Nanobody variants against a Calx-beta domain-containing protein

The target is a Calx-beta domain-containing protein from Gammaproteobacteria, or possibly one domain of it. The site spans several strands and neighbouring loops, mixing hydrophobic side chains with charged ones.

Target sequence: MLSSRHYDTVTFDVRDNATMLFFARTSAAGDIEDYLLLMRADGEDLDESIYLEINENQFAGHDLIQEARMTGNMLTLELREPVAELDGASEIVLTFDDSPENRSSIKSGALRVLGNTLAGGHA

Starting nanobody (VHH), 117 residues: QLQLVESGGGLVQAGGSMRLSCAASGSGSTFYVGWHRQAPGKQRELVAAIILGLPKYDDSVKGRFTISRDNTKNTVYLQMNSLKVEDTAVYYCARYENPLLGGPAYWGQGTQVTVSS

Modelled complex:
């Protein structure tokens, strides 16, 4: 089972001790309607747990992603366990708008946040 | 240490407007700044937030309230238009620390907004 999502905005950001990759779907007025946030501690080991959050009251946790694969503007997150809050999904497939800003965020942040989880991802 | 001070509350007639301000002092960056409110006998609820530069609104205030940020003054504003009696509450400014560290959200002391019919 999979949960499909599309986002128009991708933001990359680095705080003192965390790297963030933020995907947002916005209304015509520019307000957030849905988001997915990935964060990773700035640690020594690329195997450090990845924090995943989907909307403030739907789903969040650490170490939920078994494997990530990126192909063009599509990111697939294979989950370690099916997630009841996502209707039993074991995979999240997200796409994002192909814009210069979004490409820049992905180029800067995807490997840093996903690390070794972005493995075997020959697409 | 981070301290948050709200201002701008008071009494206003239904249909009126009011602007709240939240000034932050102290160091640190944050991915979340926002406003919550608590009416008498109710739980604190989200009103509006800026999450990594994008605004999010509770459905009850969409089109009436606008959140904005002045980074040069480290201040967050809530412009409230078309106020209703139901908007009567204590309004709190909030910021979240990095959740990877498990830190708590920071809250201001609150400012009363009272909307009379």
């Amino acid at each position: 089972m999979l949960s499909s999502r599309h986002y128009d905005t991708v933001t990359f950001d680095v705080r003192d001790n965390a790297t963030m990759l933020f995907f947002a779907r916005t209304s015509a007025a520019g307000d957030i309607e849905d988001y997915l946030l990935l964060m990773r501690a700035d640690g020594e080991d690329l195997d450090e747990s990845i924090y995943l959050e989907i909307n403030e009251n739907q789903f969040a946790g650490h170490d939920l992603i078994q494997e990530a694969r990126m192909t063009g503007n599509m990111l697939t997150l294979e989950l370690r366990e099916p997630v009841a809050e996502l209707d039993g999904a074991s995979e999240i497939v997200l796409t994002f708008d192909d814009s210069p800003e979004n490409r820049s965020s992905i180029k800067s942040g995807a490997l840093r946040v996903l690390g070794n989880t972005l493995a075997g991802g020959h697409a | 240490q981070l301290q948050l001070v709200e201002s701008g509350g008071g009494l206003v007639q239904a249909g009126g407007s009011m602007r709240l301000s939240c000034a932050a002092s102290g160091s640190g960056s944050t991915f979340y700044v926002g406003w919550h409110r608590q009416a008498p006998g109710k739980q604190r609820e989200l009103v509006a937030a800026i999450i990594l530069g994008l605004p999010k609104y509770d459905d009850s205030v969409k089109g009436r309230f606008t959140i904005s940020r002045d980074n040069t003054k480290n201040t967050v504003y809530l412009q409230m238009n078309s106020l209703k009696v139901e908007d009567t509450a204590v309004y709190y400014c909030a910021r979240y620390e990095n959740p990877l560290l498990g830190g708590p959200a920071y809250w201001g002391q609150g400012t009363q907004v009272t909307v009379s019919s």

All structures and binding effects here are computed rather than measured. Numbering runs sequentially along each chain, without an antibody scheme.

At the start, the binder's CDR1 loop meets target Arg15 and Met20. CDR2 reaches from target Asp13 and Phe22 to Asp31 and Ile32, while CDR3 lies around target Met39. Each round compares a variant with the baseline, the best design so far.

1. How would you characterise the effect of p.Pro55Leu, in CDR2? The prediction is strongly unfavourable. Binder Pro55 rests against target Asp31 and forms a backbone hydrogen bond with target Ile32; with leucine, no reliable binding pose emerges. Proline's ring restricts the backbone and may hold it in shape for that bond. Proline stays.

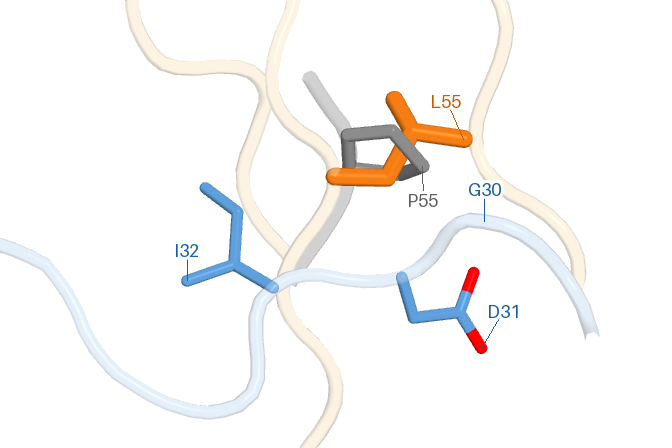
The p.Pro55Leu variant is laid onto the earlier pose, with the old side chain gray, the new one orange and target Gly30, Asp31 and Ile32 blue. These views use one predicted model apiece and draw its polar contacts as dashes; the discussion ignores those that don't recur across predictions.

2. Does p.Leu100Ile, in CDR3, make the binder hold more tightly or more loosely? Far more loosely, by prediction, so leucine remains. Binder Leu100 nestles against target Ala18, Met39, Arg40 and Ala41, whereas the variant cannot be placed with confidence. Isoleucine is similarly hydrophobic but branches nearer the backbone, suggesting a problem of shape in this pose.

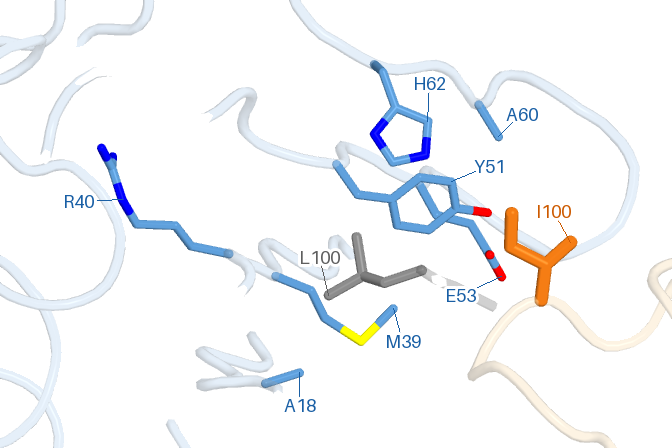
The p.Leu100Ile variant is overlaid on the earlier pose near target Ala18, Met39 and Arg40.

3. Is p.Phe31Gln in CDR1 with p.Lys56Ile in CDR2 better than the baseline, worse or the same? Predicted binding is far worse, and neither is kept. Binder Phe31 originally touches target Met20, and binder Lys56 lies along target Ile32. The variant has no dependable pose, and losing either the aromatic ring or the long charged chain could be responsible.

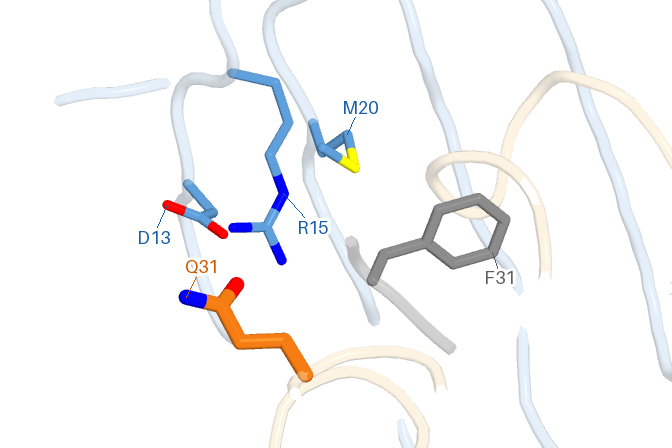
The p.Phe31Gln mutation is laid onto the earlier pose beside target Asp13, Arg15 and Met20.

4. After p.Ser29Trp in CDR1 and p.Asn98Asp in CDR3, does binding go down? Yes, predicted binding falls, and the baseline stands. Binder Ser29 contacts target Arg15, while binder Asn98 only grazes target Asn17, Ala18 and Met39. The variant's placement is uncertain, and the effects of added bulk and added negative charge cannot be separated.

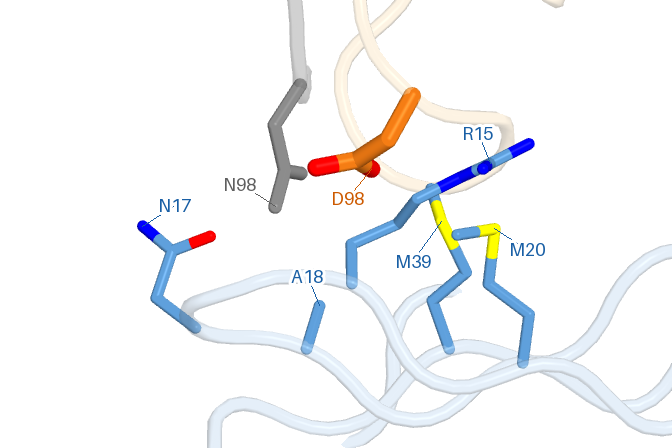
The p.Asn98Asp mutation is superposed on the earlier pose near target Asn17, Ala18 and Met39.

5. Up, down or flat: where do p.Pro55Glu and p.Tyr57Leu, both in CDR2, send binding? Sharply down in the prediction, so both are dropped. The original side chains each lean on target Asp31, and the variant finds no convincing pose. Glutamate might repel that aspartate, although losing either ring could also explain the result.

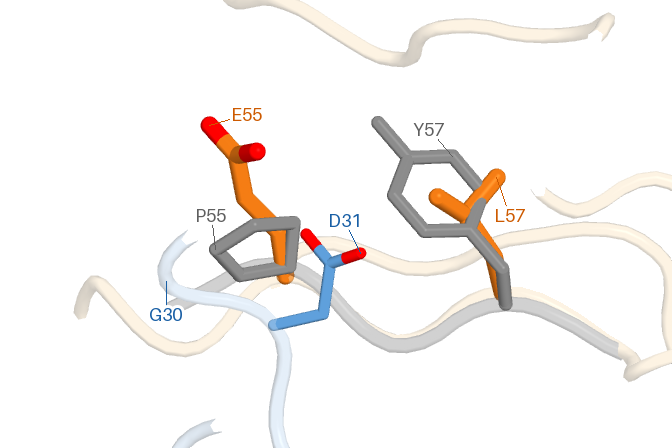
The p.Pro55Glu and p.Tyr57Leu variant is laid onto the earlier pose beside target Gly30 and Asp31.

6. With p.Leu52Tyr in CDR2, does the binder become less sticky? Yes, it is predicted to be much less sticky, and the baseline holds. Binder Leu52 fits against target Asp13, Met20 and Phe22. Tyrosine yields no trustworthy pose, perhaps because its larger ring is hard to accommodate in the interface as it stands.

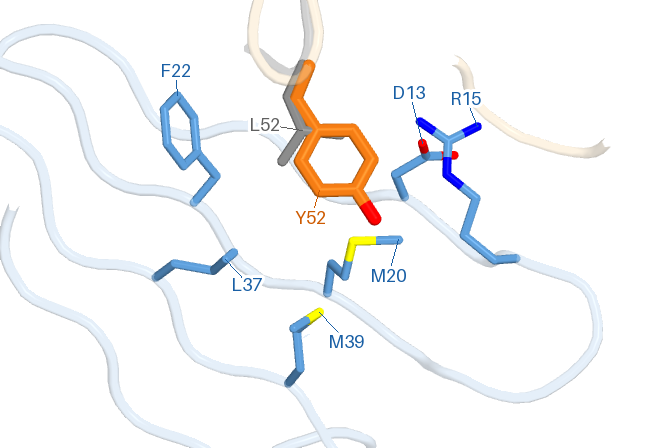
The p.Leu52Tyr variant is overlaid on the earlier pose near target Asp13, Met20 and Phe22.

7. What is the effect of p.Asn98Thr in CDR3? It is favourable: predicted binding improves, and this becomes the baseline. Asparagine brushes target Asn17, Ala18 and Met39, while threonine makes no consistent contact here. The pose shifts, parting binder Ser29 from target Arg15 and binder Leu100 from target Met39 and Arg40. These losses do not explain the gain; threonine's branched side chain may favour a different loop shape.

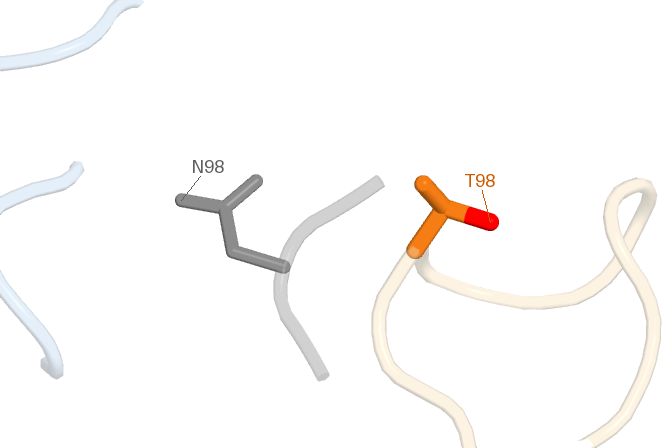
The p.Asn98Thr site is shown with the old binder laid onto the new pose and no target residue close enough to draw.

8. Does adding p.Gly102Ser in CDR3 tighten or loosen binding? Neither; the variant is predicted to bind about as well. Neither glycine nor serine engages the target steadily. Binder Leu100 picks up a contact with target Leu37 without evident benefit, so glycine stays.

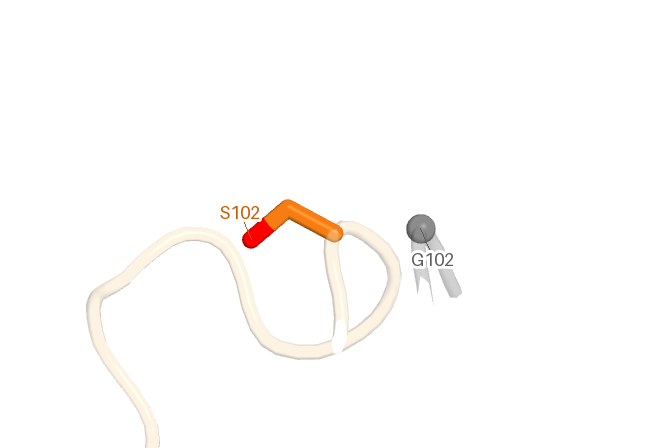
The p.Gly102Ser site is shown, with no target residue near enough to draw.

9. Are p.Pro55Tyr and p.Lys56His, together in CDR2, better, worse or the same for binding? Far worse, as computed, and both are set aside. The baseline pair lies against target Asp31 and Ile32, with a backbone hydrogen bond to the latter. The variant cannot be positioned reliably; two aromatic replacements may distort this close approach to the target loop.

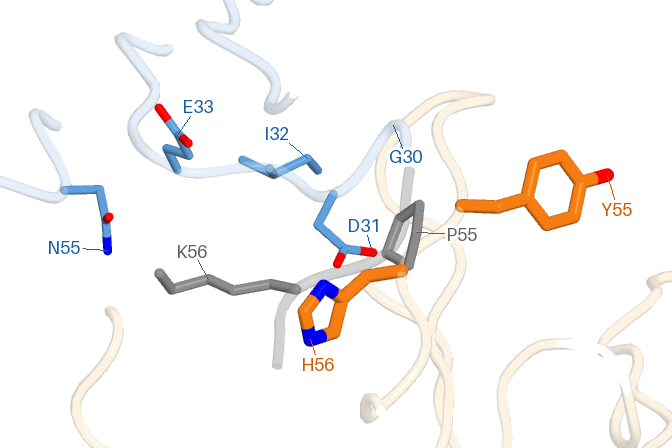
The p.Pro55Tyr and p.Lys56His mutations appear with target Asp31, Ile32, Glu33 and Asn55.

10. After p.Leu52Tyr in CDR2 and p.Leu100Ser in CDR3, does binding go down? No, predicted binding rises, and both join Thr98 in the baseline. Binder Tyr52 retains leucine's contacts with target Asp13 and Phe22, exchanges target Met20 for Thr11, and adds a hydrogen bond to Asp13. Binder Leu100, by now against target Tyr35, gives way to a serine that hydrogen-bonds to target Glu53. Hydroxyl groups are natural partners for such carboxylates. Elsewhere, target Glu56 gains a salt bridge with binder Lys56 and a contact with binder framework Leu46, while binder Pro99 trades target Tyr51 for Met20. Neither mutation earns sole credit. The contrast with round 6 suggests that tyrosine depends on the changes at binder position 98, 100 or both.

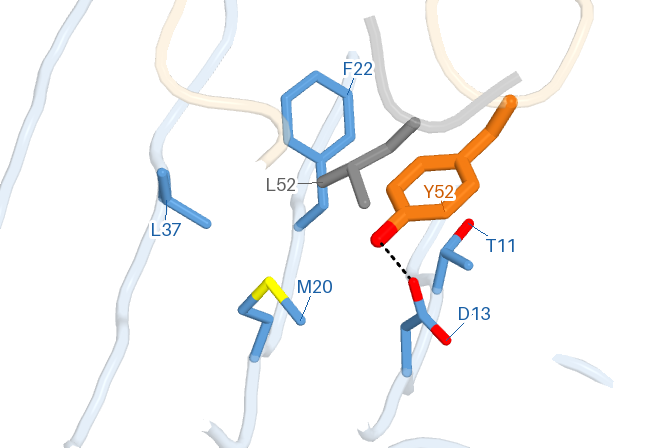
The p.Leu52Tyr mutation is shown among target Thr11, Asp13, Met20 and Phe22.

11. Up, down or flat: what do p.Leu54Ile and p.Tyr57Ser in CDR2 do to binding? Steeply down, by prediction, and neither is retained. Binder Leu54 sits against target Thr26 and Ile32, and binder Tyr57 against target Asp31. The variant lacks a credible pose; altered branching, the missing ring or both may spoil the fit.

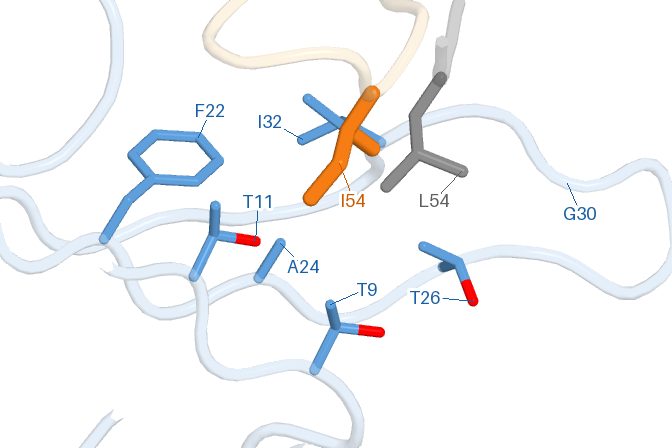
The p.Leu54Ile mutation appears beside target Ala24, Thr26 and Ile32.

12. With p.Ser100Arg in CDR3, does the binder lose stickiness? Yes, a great deal in the prediction, so serine stays. Its hydrogen bond to target Glu53 disappears, and arginine merely skims target Tyr51. The pose moves: binder Tyr32 loses its hydrogen bond to target Asp13, binder Pro99 leaves target Phe22, and binder Phe31 switches from target Arg15 to Phe22. New CDR2 contacts with target Tyr35 and Arg15 do not compensate. Although its charge suits glutamate, arginine is probably too long here.

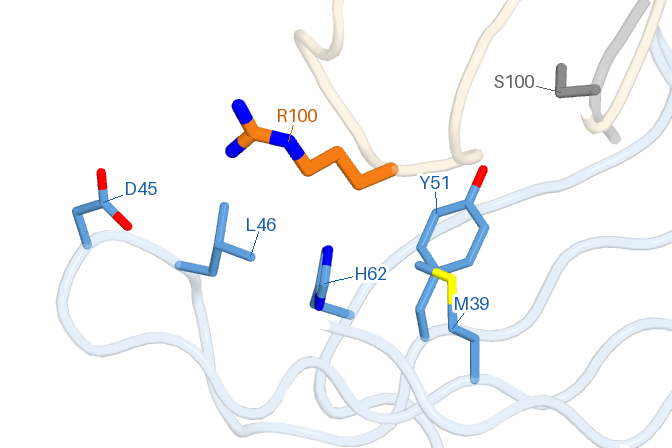
The p.Ser100Arg site is shown near target Met39, Tyr51 and His62, with the old binder laid onto the new pose.

13. How would you describe the effect of p.Leu54Trp in CDR2 with p.Pro99Val in CDR3? Unfavourable: predicted binding suffers greatly, and the baseline stands. Leucine's contacts with target Thr26 and Ile32 vanish, and tryptophan finds no lasting partner. Proline touches target Met20, Phe22 and Leu37, but valine reaches only Phe22. The pose also shifts, and binder Lys56 loses its salt bridge to target Glu56. Hydrophobic character alone seems insufficient to preserve the fit.

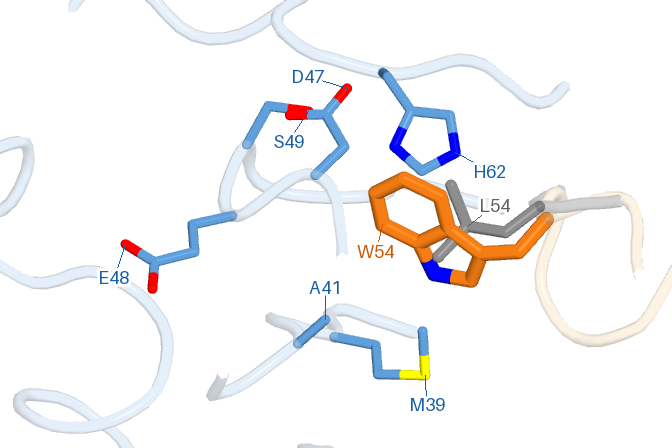
The p.Leu54Trp site is shown near target Met39, Asp47 and Glu48, with the old binder laid onto the new pose.

14. Do p.Leu54Gln and p.Pro55Phe in CDR2 give a tighter or a looser grip? A much looser one is predicted, and both are discarded. The baseline residues cover target Thr26, Asp31 and Ile32, whereas the variant's pose is unresolved. A polar amide may suit that surface poorly, and phenylalanine lacks proline's backbone restraint.

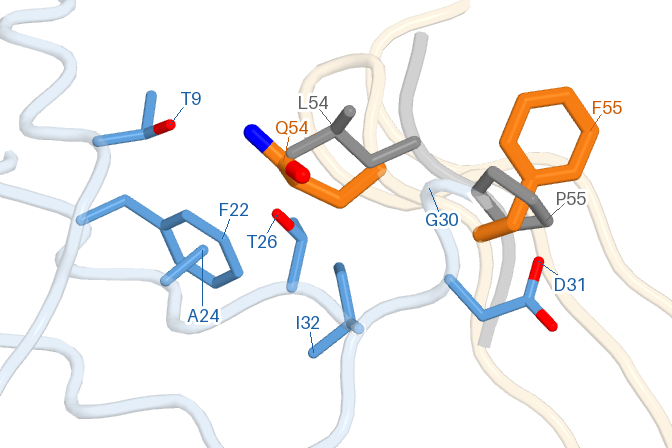
The p.Leu54Gln and p.Pro55Phe variant is overlaid on the earlier pose near target Thr26, Asp31 and Ile32.

15. Is the CDR2 reversion p.Tyr52Leu better, worse or the same? Predicted binding is worse, so tyrosine remains. Leucine still touches target Thr11, Asp13 and Phe22, but its side chain cannot hydrogen-bond to Asp13. The salt bridge from binder Lys56 to target Glu56 also goes, though binder Leu54 gains target Thr9. This single mutation isolates a benefit of tyrosine in this background, plausibly through its hydroxyl.

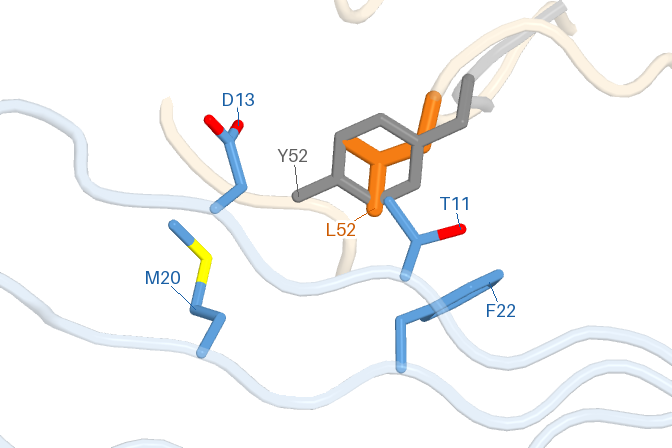
The p.Tyr52Leu mutation is shown with target Thr11, Asp13, Met20 and Phe22.

16. After p.Ser29Asn in CDR1 and p.Pro55Lys in CDR2, does binding fall? Yes, computed binding falls a long way, and neither is kept. Binder Ser29 has no regular partner, and asparagine scarcely reaches target Arg15. Lysine preserves the backbone hydrogen bond to target Ile32 but loses proline's contact with target Asp31, despite its complementary charge. That bond alone appears insufficient, though the two mutations are not separated.

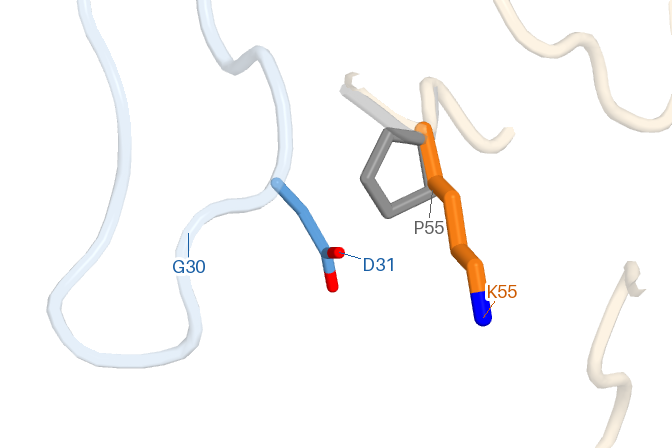
The p.Pro55Lys mutation appears beside target Gly30 and Asp31.

17. Up, down or flat: how does binding respond to p.Tyr32Trp in CDR1 and p.Leu54Ala in CDR2? Far down in the prediction, leaving the baseline unchanged. Binder Tyr32 hydrogen-bonds to target Asp13, and binder Leu54 meets target Thr26 and Ile32. No reliable pose is found for the variant. Tryptophan lacks the hydroxyl and alanine lacks the reach, and either loss could matter.

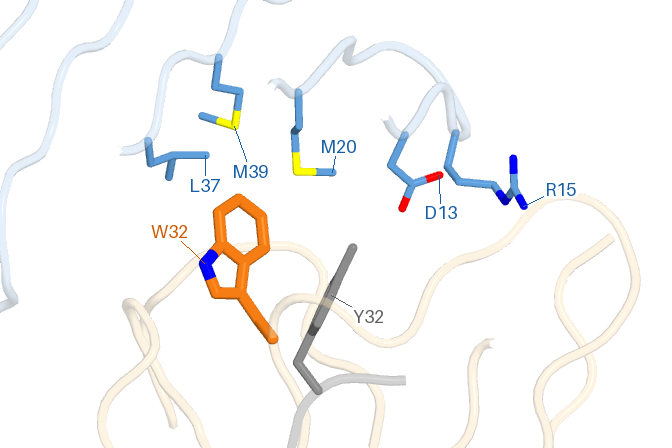
The p.Tyr32Trp mutation is shown near target Asp13, Arg15 and Met20.

The best design overall is that of round 10, carrying p.Leu52Tyr, p.Asn98Thr and p.Leu100Ser. Its predicted binding is far better than that of the starting design, and confidence in its modelled interface is moderate.

Final sequence: QLQLVESGGGLVQAGGSMRLSCAASGSGSTFYVGWHRQAPGKQRELVAAIIYGLPKYDDSVKGRFTISRDNTKNTVYLQMNSLKVEDTAVYYCARYETPSLGGPAYWGQGTQVTVSS

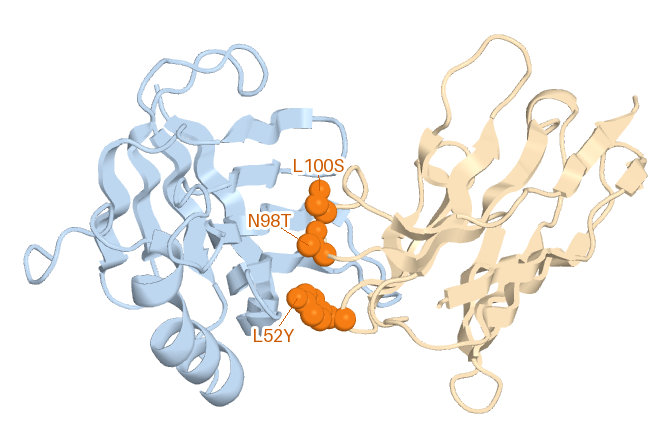
The whole final complex is shown with the target pale blue, the binder pale orange and the side chains that differ from the start as orange spheres.

What, then, does this target want? The predictions favour a closely fitted CDR2: binder Ile51 and Leu54 against target Ile32, binder Pro55 and Tyr57 against target Asp31, and binder Lys56 paired with target Glu56. In CDR3, binder Pro99 covers the hydrophobic patch of target Met20, Phe22 and Leu37.

Around that core, they favour hydroxyl groups facing acids, with binder Tyr32 and Tyr52 at target Asp13 and the small binder Ser100 at target Glu53. The benefit of Tyr52 is seen only alongside binder Thr98 and Ser100. Thr98 helps on its own, possibly through loop shape, and touches target Met39 in the final model.

The predictions argue against a long arginine at binder position 100 and against replacing binder Pro55 or Leu54. Every variant altering either of those two fares far worse, although Leu54 is only ever changed together with another residue, so its individual role is less certain.